Engineer: The target is ribonuclease H from Lactobacillales, with this sequence: MADQYYATIYTDGGTRNSGAGIKGAKVAASDPAAWAYLIEYNGQEVHEAGGRPGQTNNQMELTGFIAALRKLIELDINQEKLLFVLDSKYVLDPINQHWLEGWKKRGWKRAAGPLKNKELWQEVDHLLPEFPNATFSWTKGHEGNAGNEFVDGLLNQFMDQHM

The starting minibinder is: MREEEVLRYLREFEPAFYRELLRLYRSGSPKDRERLKQLLLGLFWDEEIANMSEEEREEFFERYYRAFAESQ

Computed backbone of the complex, before any changes:
Amino acid sequence: MADQYYATIYTDGGTRNSGAGIKGAKVAASDPAAWAYLIEYNGQEVHEAGGRPGQTNNQMELTGFIAALRKLIELDINQEKLLFVLDSKYVLDPINQHWLEGWKKRGWKRAAGPLKNKELWQEVDHLLPEFPNATFSWTKGHEGNAGNEFVDGLLNQFMDQHM
Amino acid sequence: MREEEVLRYLREFEPAFYRELLRLYRSGSPKDRERLKQLLLGLFWDEEIANMSEEEREEFFERYYRAFAESQ
Repeated sequence: MADQYYATIYTDGGTRNSGAGIKGAKVAASDPAAWAYLIEYNGQEVHEAGGRPGQTNNQMELTGFIAALRKLIELDINQEKLLFVLDSKYVLDPINQHWLEGWKKRGWKRAAGPLKNKELWQEVDHLLPEFPNATFSWTKGHEGNAGNEFVDGLLNQFMDQHM
Repeated sequence: MREEEVLRYLREFEPAFYRELLRLYRSGSPKDRERLKQLLLGLFWDEEIANMSEEEREEFFERYYRAFAESQ
């Protein structure tokens, strides 16, 4: 008996930083940054890309993930059995290892100090209870996952066209 | 220094969590060692750690595991 997901969701974020490879280099305000998601369900595909220059790759990974969560709620399928597929351990580890609970208890800090992207993590914590049947899975980027490659293409197209 | 400060904080202000770390440490099983590693990573989580390879995360874990053991 196969476990069937009602929907599969791919999310990704990416940047084109002028200081890439230079230790300590800051993201420039004009550096391209974008996110994308793909939702496949019921024979349909829903996808979107967006972006904001000057954001980090991890901010785009989180923003794209949040955008997908919000779209699923809008589509009224958030309660269904869902599979999320990401190539970002930055997003997945805190969720799958349940670290947000500890950060929340500490007033949205790590035990070791301030938590970067606190407001985005607060939004993830706000939305996640709406997804009682979701599974969050990691895939290695650049390894031939068609959905992951599709969203990578979308965010790059967005940066090419708008940034 | 950073590890020792975090462990002192947990022992004083989050004793139930500290006791769970102790239980995992004392268990010795591979599963509990892995869980301890993940809990320690979460205490120090940032973008640098997220970008680490599995090998680099193991090196991070060994440094903090040793500091934890010495706090006993």

Analyst: All structures and binding effects discussed here are computed predictions, not laboratory measurements.

Engineer: Does the L43Y/A50Q variant of the binder enhance binding to the target?

Analyst: Yes, it is predicted to, and it becomes the current lead. Binder L43 rests against target A111 and shares a backbone hydrogen bond with A112. Y43 instead lies against target R106 and R110 and hydrogen-bonds to the A111 backbone. Binder Q50 keeps alanine's contact with target Y90 and adds a hydrogen bond to N58. Aromatic rings pair well with arginine, which may help, but either change could account for the gain.

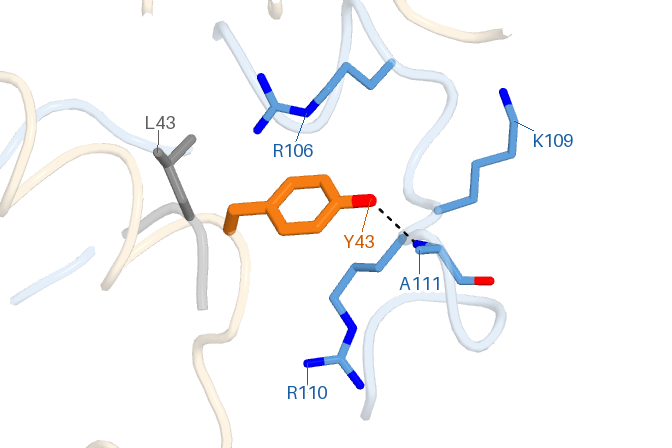
L43Y beside target R106, R110 and A111, with the old side chain gray, the new one orange and target residues blue. Throughout, dashed lines are the polar contacts of just the one model drawn; the description keeps to bonds found in a majority of the models.

Engineer: If the current lead acquires R35H, which direction would binding move?

Analyst: Sharply downward, the prediction says. Binder R35 hydrogen-bonds to the backbone of target Q97, whereas H35 makes no lasting contact. Histidine is probably too short to bridge that gap.

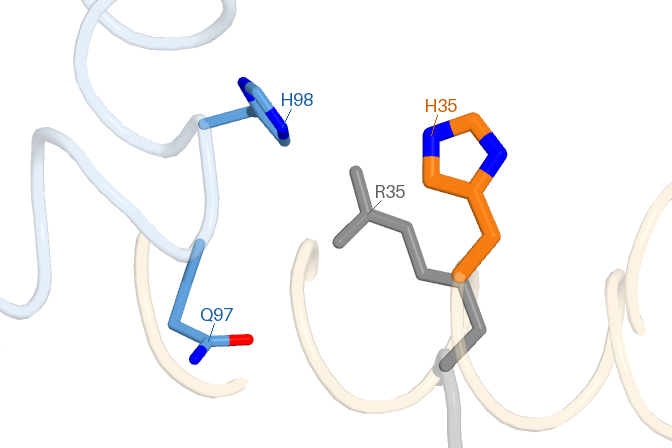
R35H with target Q97 and H98.

Engineer: Would ordering Y9T give me a better binder than I have now?

Analyst: No, a worse one is expected. Binder Y9, in the first helix, sits against target A111, which threonine only grazes. The small side chain seems unable to cover the surface that the ring does.

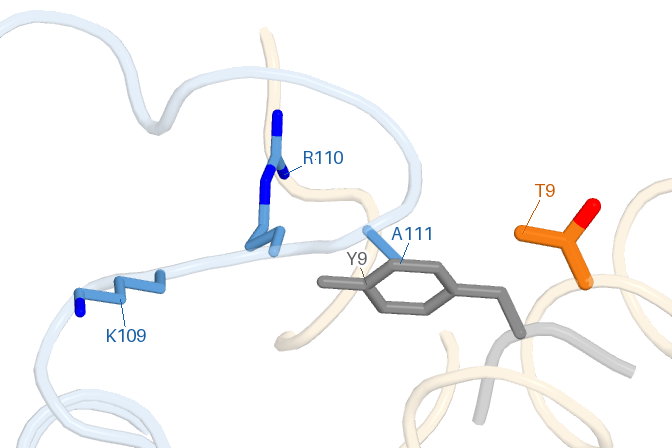
Y9T near target K109, R110 and A111.

Engineer: Were the binder to carry Y9W/Y43D, how would it fare relative to the current lead?

Analyst: Far worse, as modelled. Binder W9 still meets target A111. D43 forms a salt bridge with target R106 and a backbone hydrogen bond to R110, but gives up tyrosine's packing against both arginines and its bond to A111. An opposite charge may be a poor substitute for that ring, though the bulkier W9 could also be responsible.

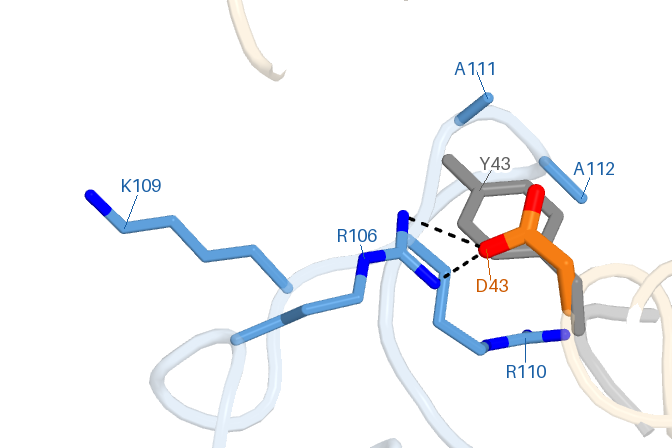
Y43D with target R106, R110, A111 and A112.

Engineer: Does F17H/Q38F enhance binding?

Analyst: No, predicted binding falls steeply. In the current lead, binder F17 leans on target R106, and the backbone of binder Q38 hydrogen-bonds to target W99. The variant cannot be placed reliably on the target, so there are no new contacts to explain the loss or single out either change.

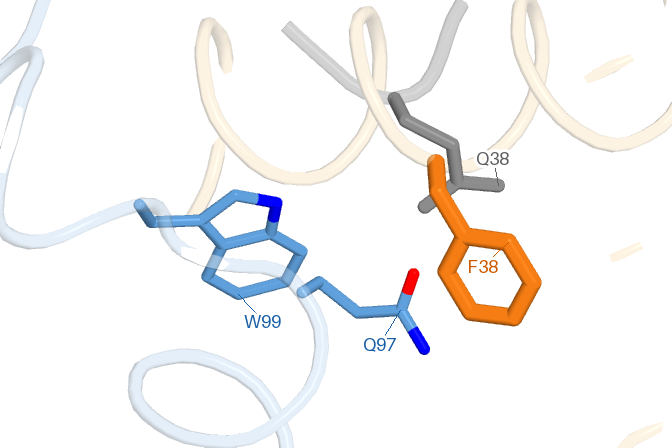
Q38F with target Q97 and W99.

Engineer: Suppose the current lead acquires R35Y. Which way would binding move?

Analyst: Downward, by the prediction. Like histidine, tyrosine loses the hydrogen bond to the target's Q97 backbone and finds no stable partner. Both steps suggest that arginine's long, flexible hydrogen-bond donor suits this spot better than a ring.

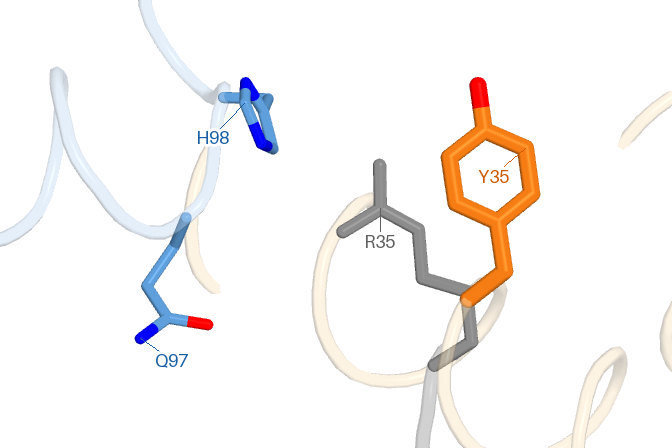
R35Y beside target Q97 and H98.

Engineer: Would ordering G42A/Y43F get me a better binder?

Analyst: No, a much worse one is predicted. Binder A42, in the third helix, keeps glycine's backbone hydrogen bond to target W103 and adds packing against W99 and W103. Binder F43 touches target R106 and A111 and bonds to A111 backbone to backbone, but it lacks tyrosine's hydroxyl and no longer lies against R110. The missing hydroxyl may matter, or the added methyl may crowd the tryptophans; this step cannot separate the two.

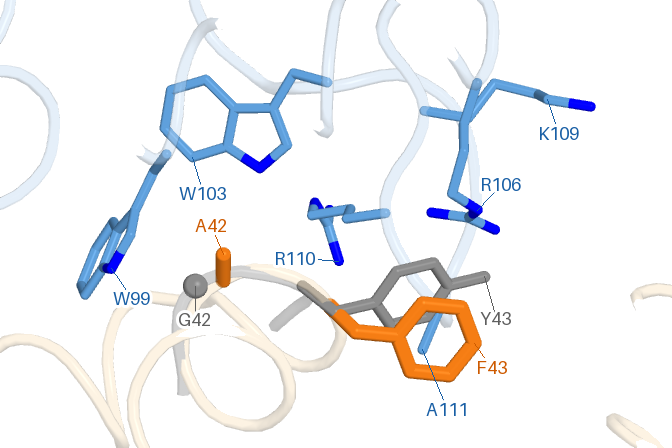
G42A/Y43F among target W99, W103, R106, R110 and A111.

Engineer: How would a binder carrying E14G/F17Q fare against the current lead?

Analyst: Far worse, according to the computation. Binder E14 and F17 both rest on target R106 beforehand, and the variant has no dependable bound arrangement. Stripping the cover from that arginine is a plausible cause, as is loosening the binder's loop with glycine.

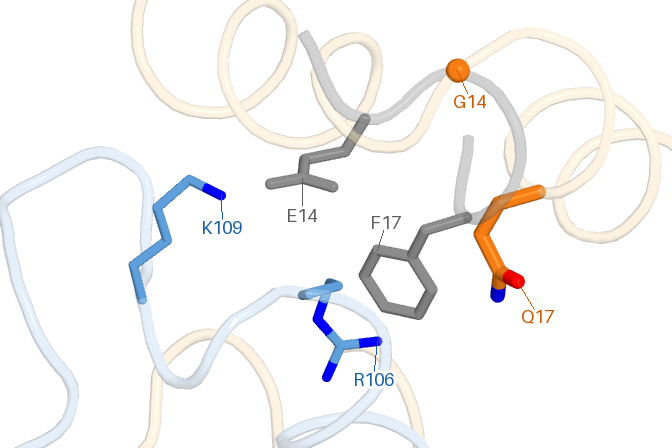
E14G/F17Q laid onto the earlier design's pose, near target R106 and K109.

Engineer: Does the Q38N variant enhance binding?

Analyst: Yes, predicted binding improves, and this becomes the current lead. Binder Q38 hydrogen-bonds to target W99 through its backbone alone. N38 keeps that bond, nestles against W99 and adds side-chain hydrogen bonds to target Q97 and W99. Shortening the side chain by one carbon apparently puts the same amide where both partners can use it.

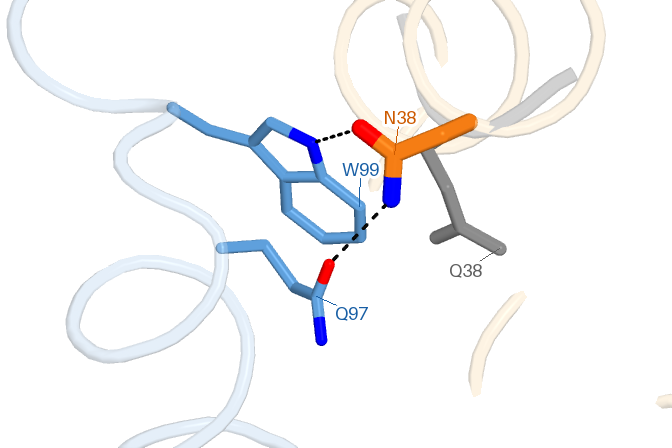
Q38N beside target Q97 and W99.

Engineer: If the current lead now takes on Q50S, where would binding go?

Analyst: Upward, as predicted, so Q50S joins the current lead. Serine, in the binder's fourth helix, stays against target Y90 but drops glutamine's hydrogen bond to target N58. Elsewhere, binder R57 regains the salt bridge to target D93 seen in the starting design. A smaller residue may let this region settle more favorably, and the N58 bond appears dispensable.

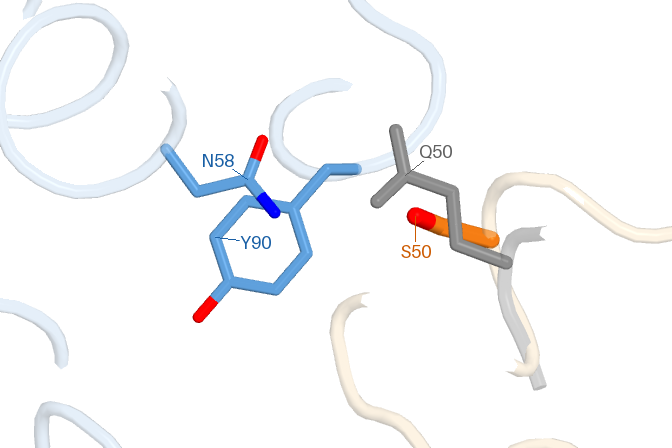
Q50S with target N58 and Y90.

Engineer: Would I get a better binder by ordering W45L/E47F?

Analyst: No, the prediction is a far worse one. Binder W45 reaches from a loop to target Y90, D93, P94, W99 and W103. It also hydrogen-bonds to the Y90 backbone and, through its own backbone, to target R110. Leucine retains much of the packing but loses D93 and both bonds. Binder E47 only brushes target N58 and Y90, and F47 holds no contact, so the missing tryptophan is the likelier cause.

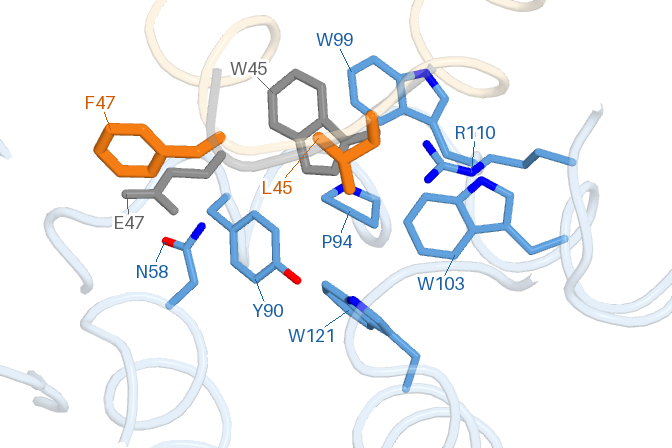
W45L/E47F among target N58, Y90, P94, W99, W103 and R110.

Engineer: Were the binder to carry W45Q alone, how would it compare?

Analyst: It is expected to be far worse than the current lead. Glutamine still meets target Y90, W99 and W103, but loses D93, P94 and both of tryptophan's hydrogen bonds. This step isolates binder position 45 and suggests that the largely aromatic pocket favors a broad ring with a well-placed donor.

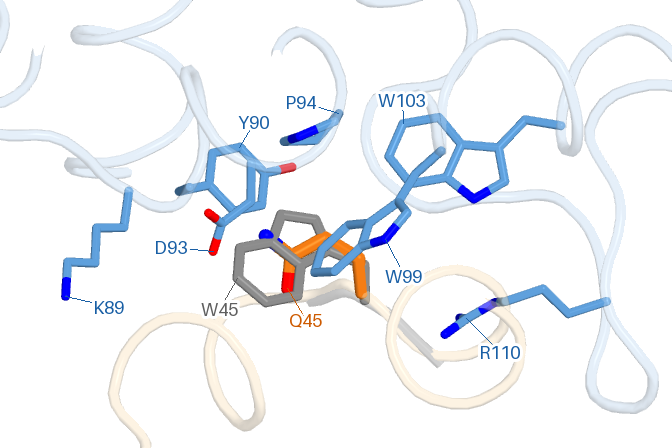
W45Q among target Y90, D93, P94, W99, W103 and R110.

Engineer: Does F17Y/F44Y strengthen binding?

Analyst: No, it greatly reduces computed binding. Binder Y17 lies on target R106 as phenylalanine does, but Y44 only skims target R110, where F44 makes a backbone hydrogen bond. Binder M1 and V6 also leave target A111, and binder Y9 leaves R110. The added hydroxyls may shift how the helices sit, though neither can be blamed individually.

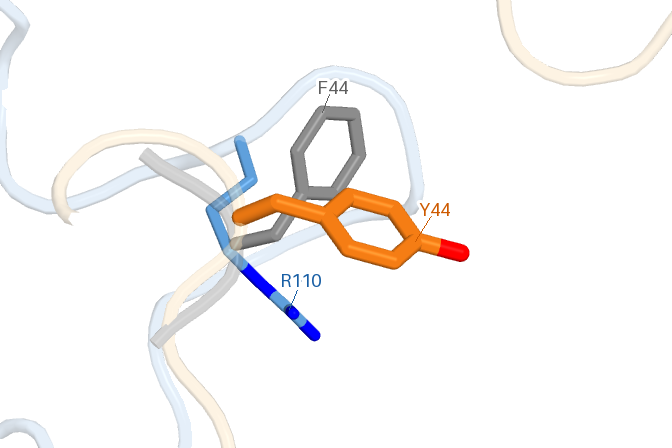
F44Y next to target R110.

Engineer: With Y9L/E14L added to the current lead, which direction would binding move?

Analyst: Downward, in the prediction. Binder Y9 now covers target R110 and A111, while L9 scarcely reaches A111. Binder L14 preserves glutamate's contact with target R106, although binder Y43 loses its own. The resemblance to Y9T points toward the lost ring, without clearing E14L.

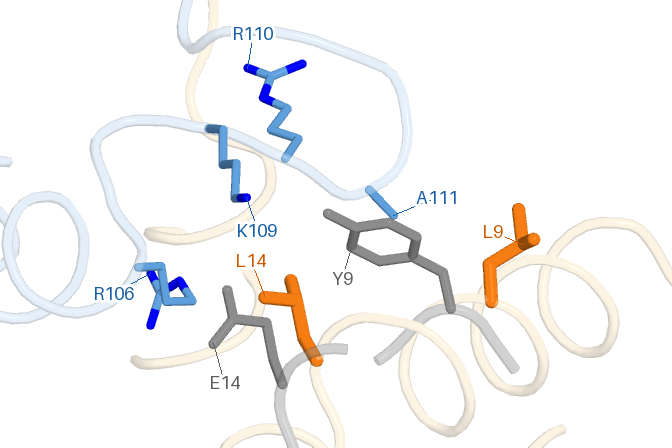
Y9L/E14L near target R106, R110 and A111.

Engineer: Would ordering N38V give me a better binder?

Analyst: No, a roughly equivalent one is predicted, so the current lead keeps N38. Valine retains the backbone hydrogen bond and packing with target W99 but cannot make the side-chain bonds to Q97 and W99. Nonpolar contact with the tryptophan may compensate. Those bonds are therefore unlikely to be the whole explanation for Q38N, and compact size may count too.

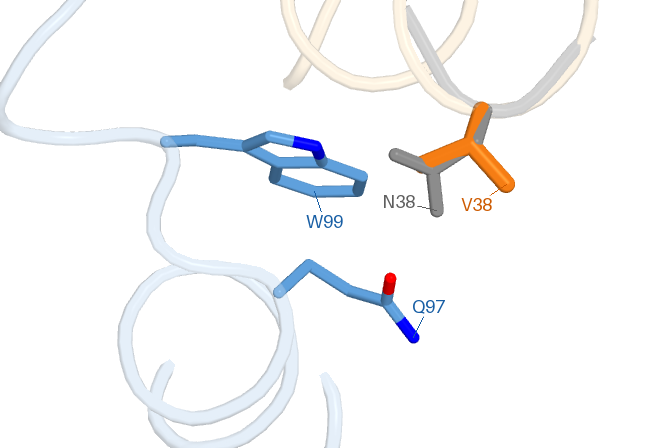
N38V with target Q97 and W99.

Engineer: Were the binder to carry Y43W/W45S, how would it fare?

Analyst: Far worse than the current lead, as modelled. The changes replace binder Y43, which engages target R106, R110 and A111, and binder W45, which fills the pocket around target Y90, W99 and W103. No trustworthy placement emerges for the variant. The loss fits the earlier W45 replacements and says little about Y43W alone.

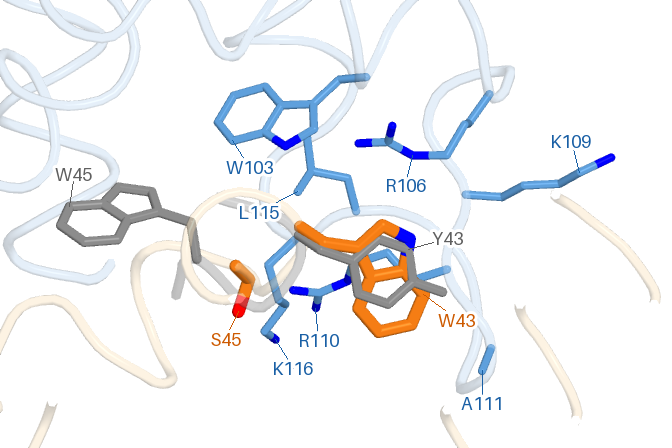
Y43W/W45S laid onto the earlier design's pose, near target W103, R106, R110 and A111.

Engineer: Does E14A enhance binding?

Analyst: No, predicted binding is essentially unaltered, and the current lead keeps E14. Alanine in this binder loop touches target R106 as glutamate does, so the negative charge seems to add little.

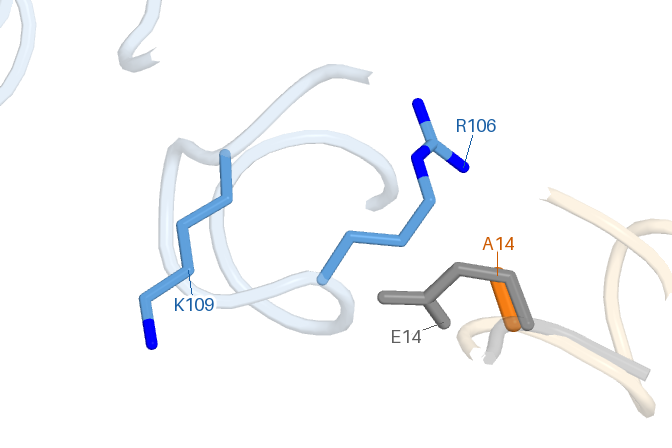
E14A beside target R106 and K109.

Engineer: Which design comes out best overall?

Analyst: The one carrying Q38N/L43Y/A50S relative to the start. It is predicted to bind far better than the starting design, and its interface is modelled with confidence. Its sequence is: MREEEVLRYLREFEPAFYRELLRLYRSGSPKDRERLKNLLLGYFWDEEISNMSEEEREEFFERYYRAFAESQ

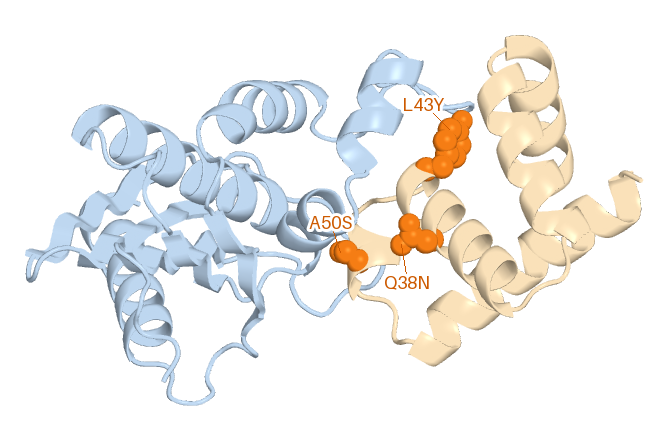
The whole final complex, with the target pale blue, the binder pale orange and the side chains changed by Q38N/L43Y/A50S as orange spheres.

Engineer: What does this target want from a binder?

Analyst: The predictions favor two aromatic anchors. Binder W45 fills the pocket formed by target Y90, D93, P94, W99 and W103. Binder Y43 lies against target R106 and R110 and hydrogen-bonds to the A111 backbone, with binder Y9 and F17 covering the same patch. Single changes support W45 and Y9, while the case for Y43 and F17, and for keeping binder G42 and F44, rests on paired changes.

Around those anchors, they favor compact side chains: asparagine or valine at binder position 38 against target W99, and serine over glutamine at position 50 against target Y90, with binder R57 pairing with target D93. Binder position 14 accepts glutamate or alanine. Position 35 does better with arginine than with histidine or tyrosine, although R35 is not among the final design's contacts.

They argue most directly against shrinking binder W45 or Y9 and against putting those rings at position 35. Even modest changes deserve caution around binder positions 42 to 44, where pairs that only add or remove a methyl or hydroxyl are predicted to weaken binding greatly.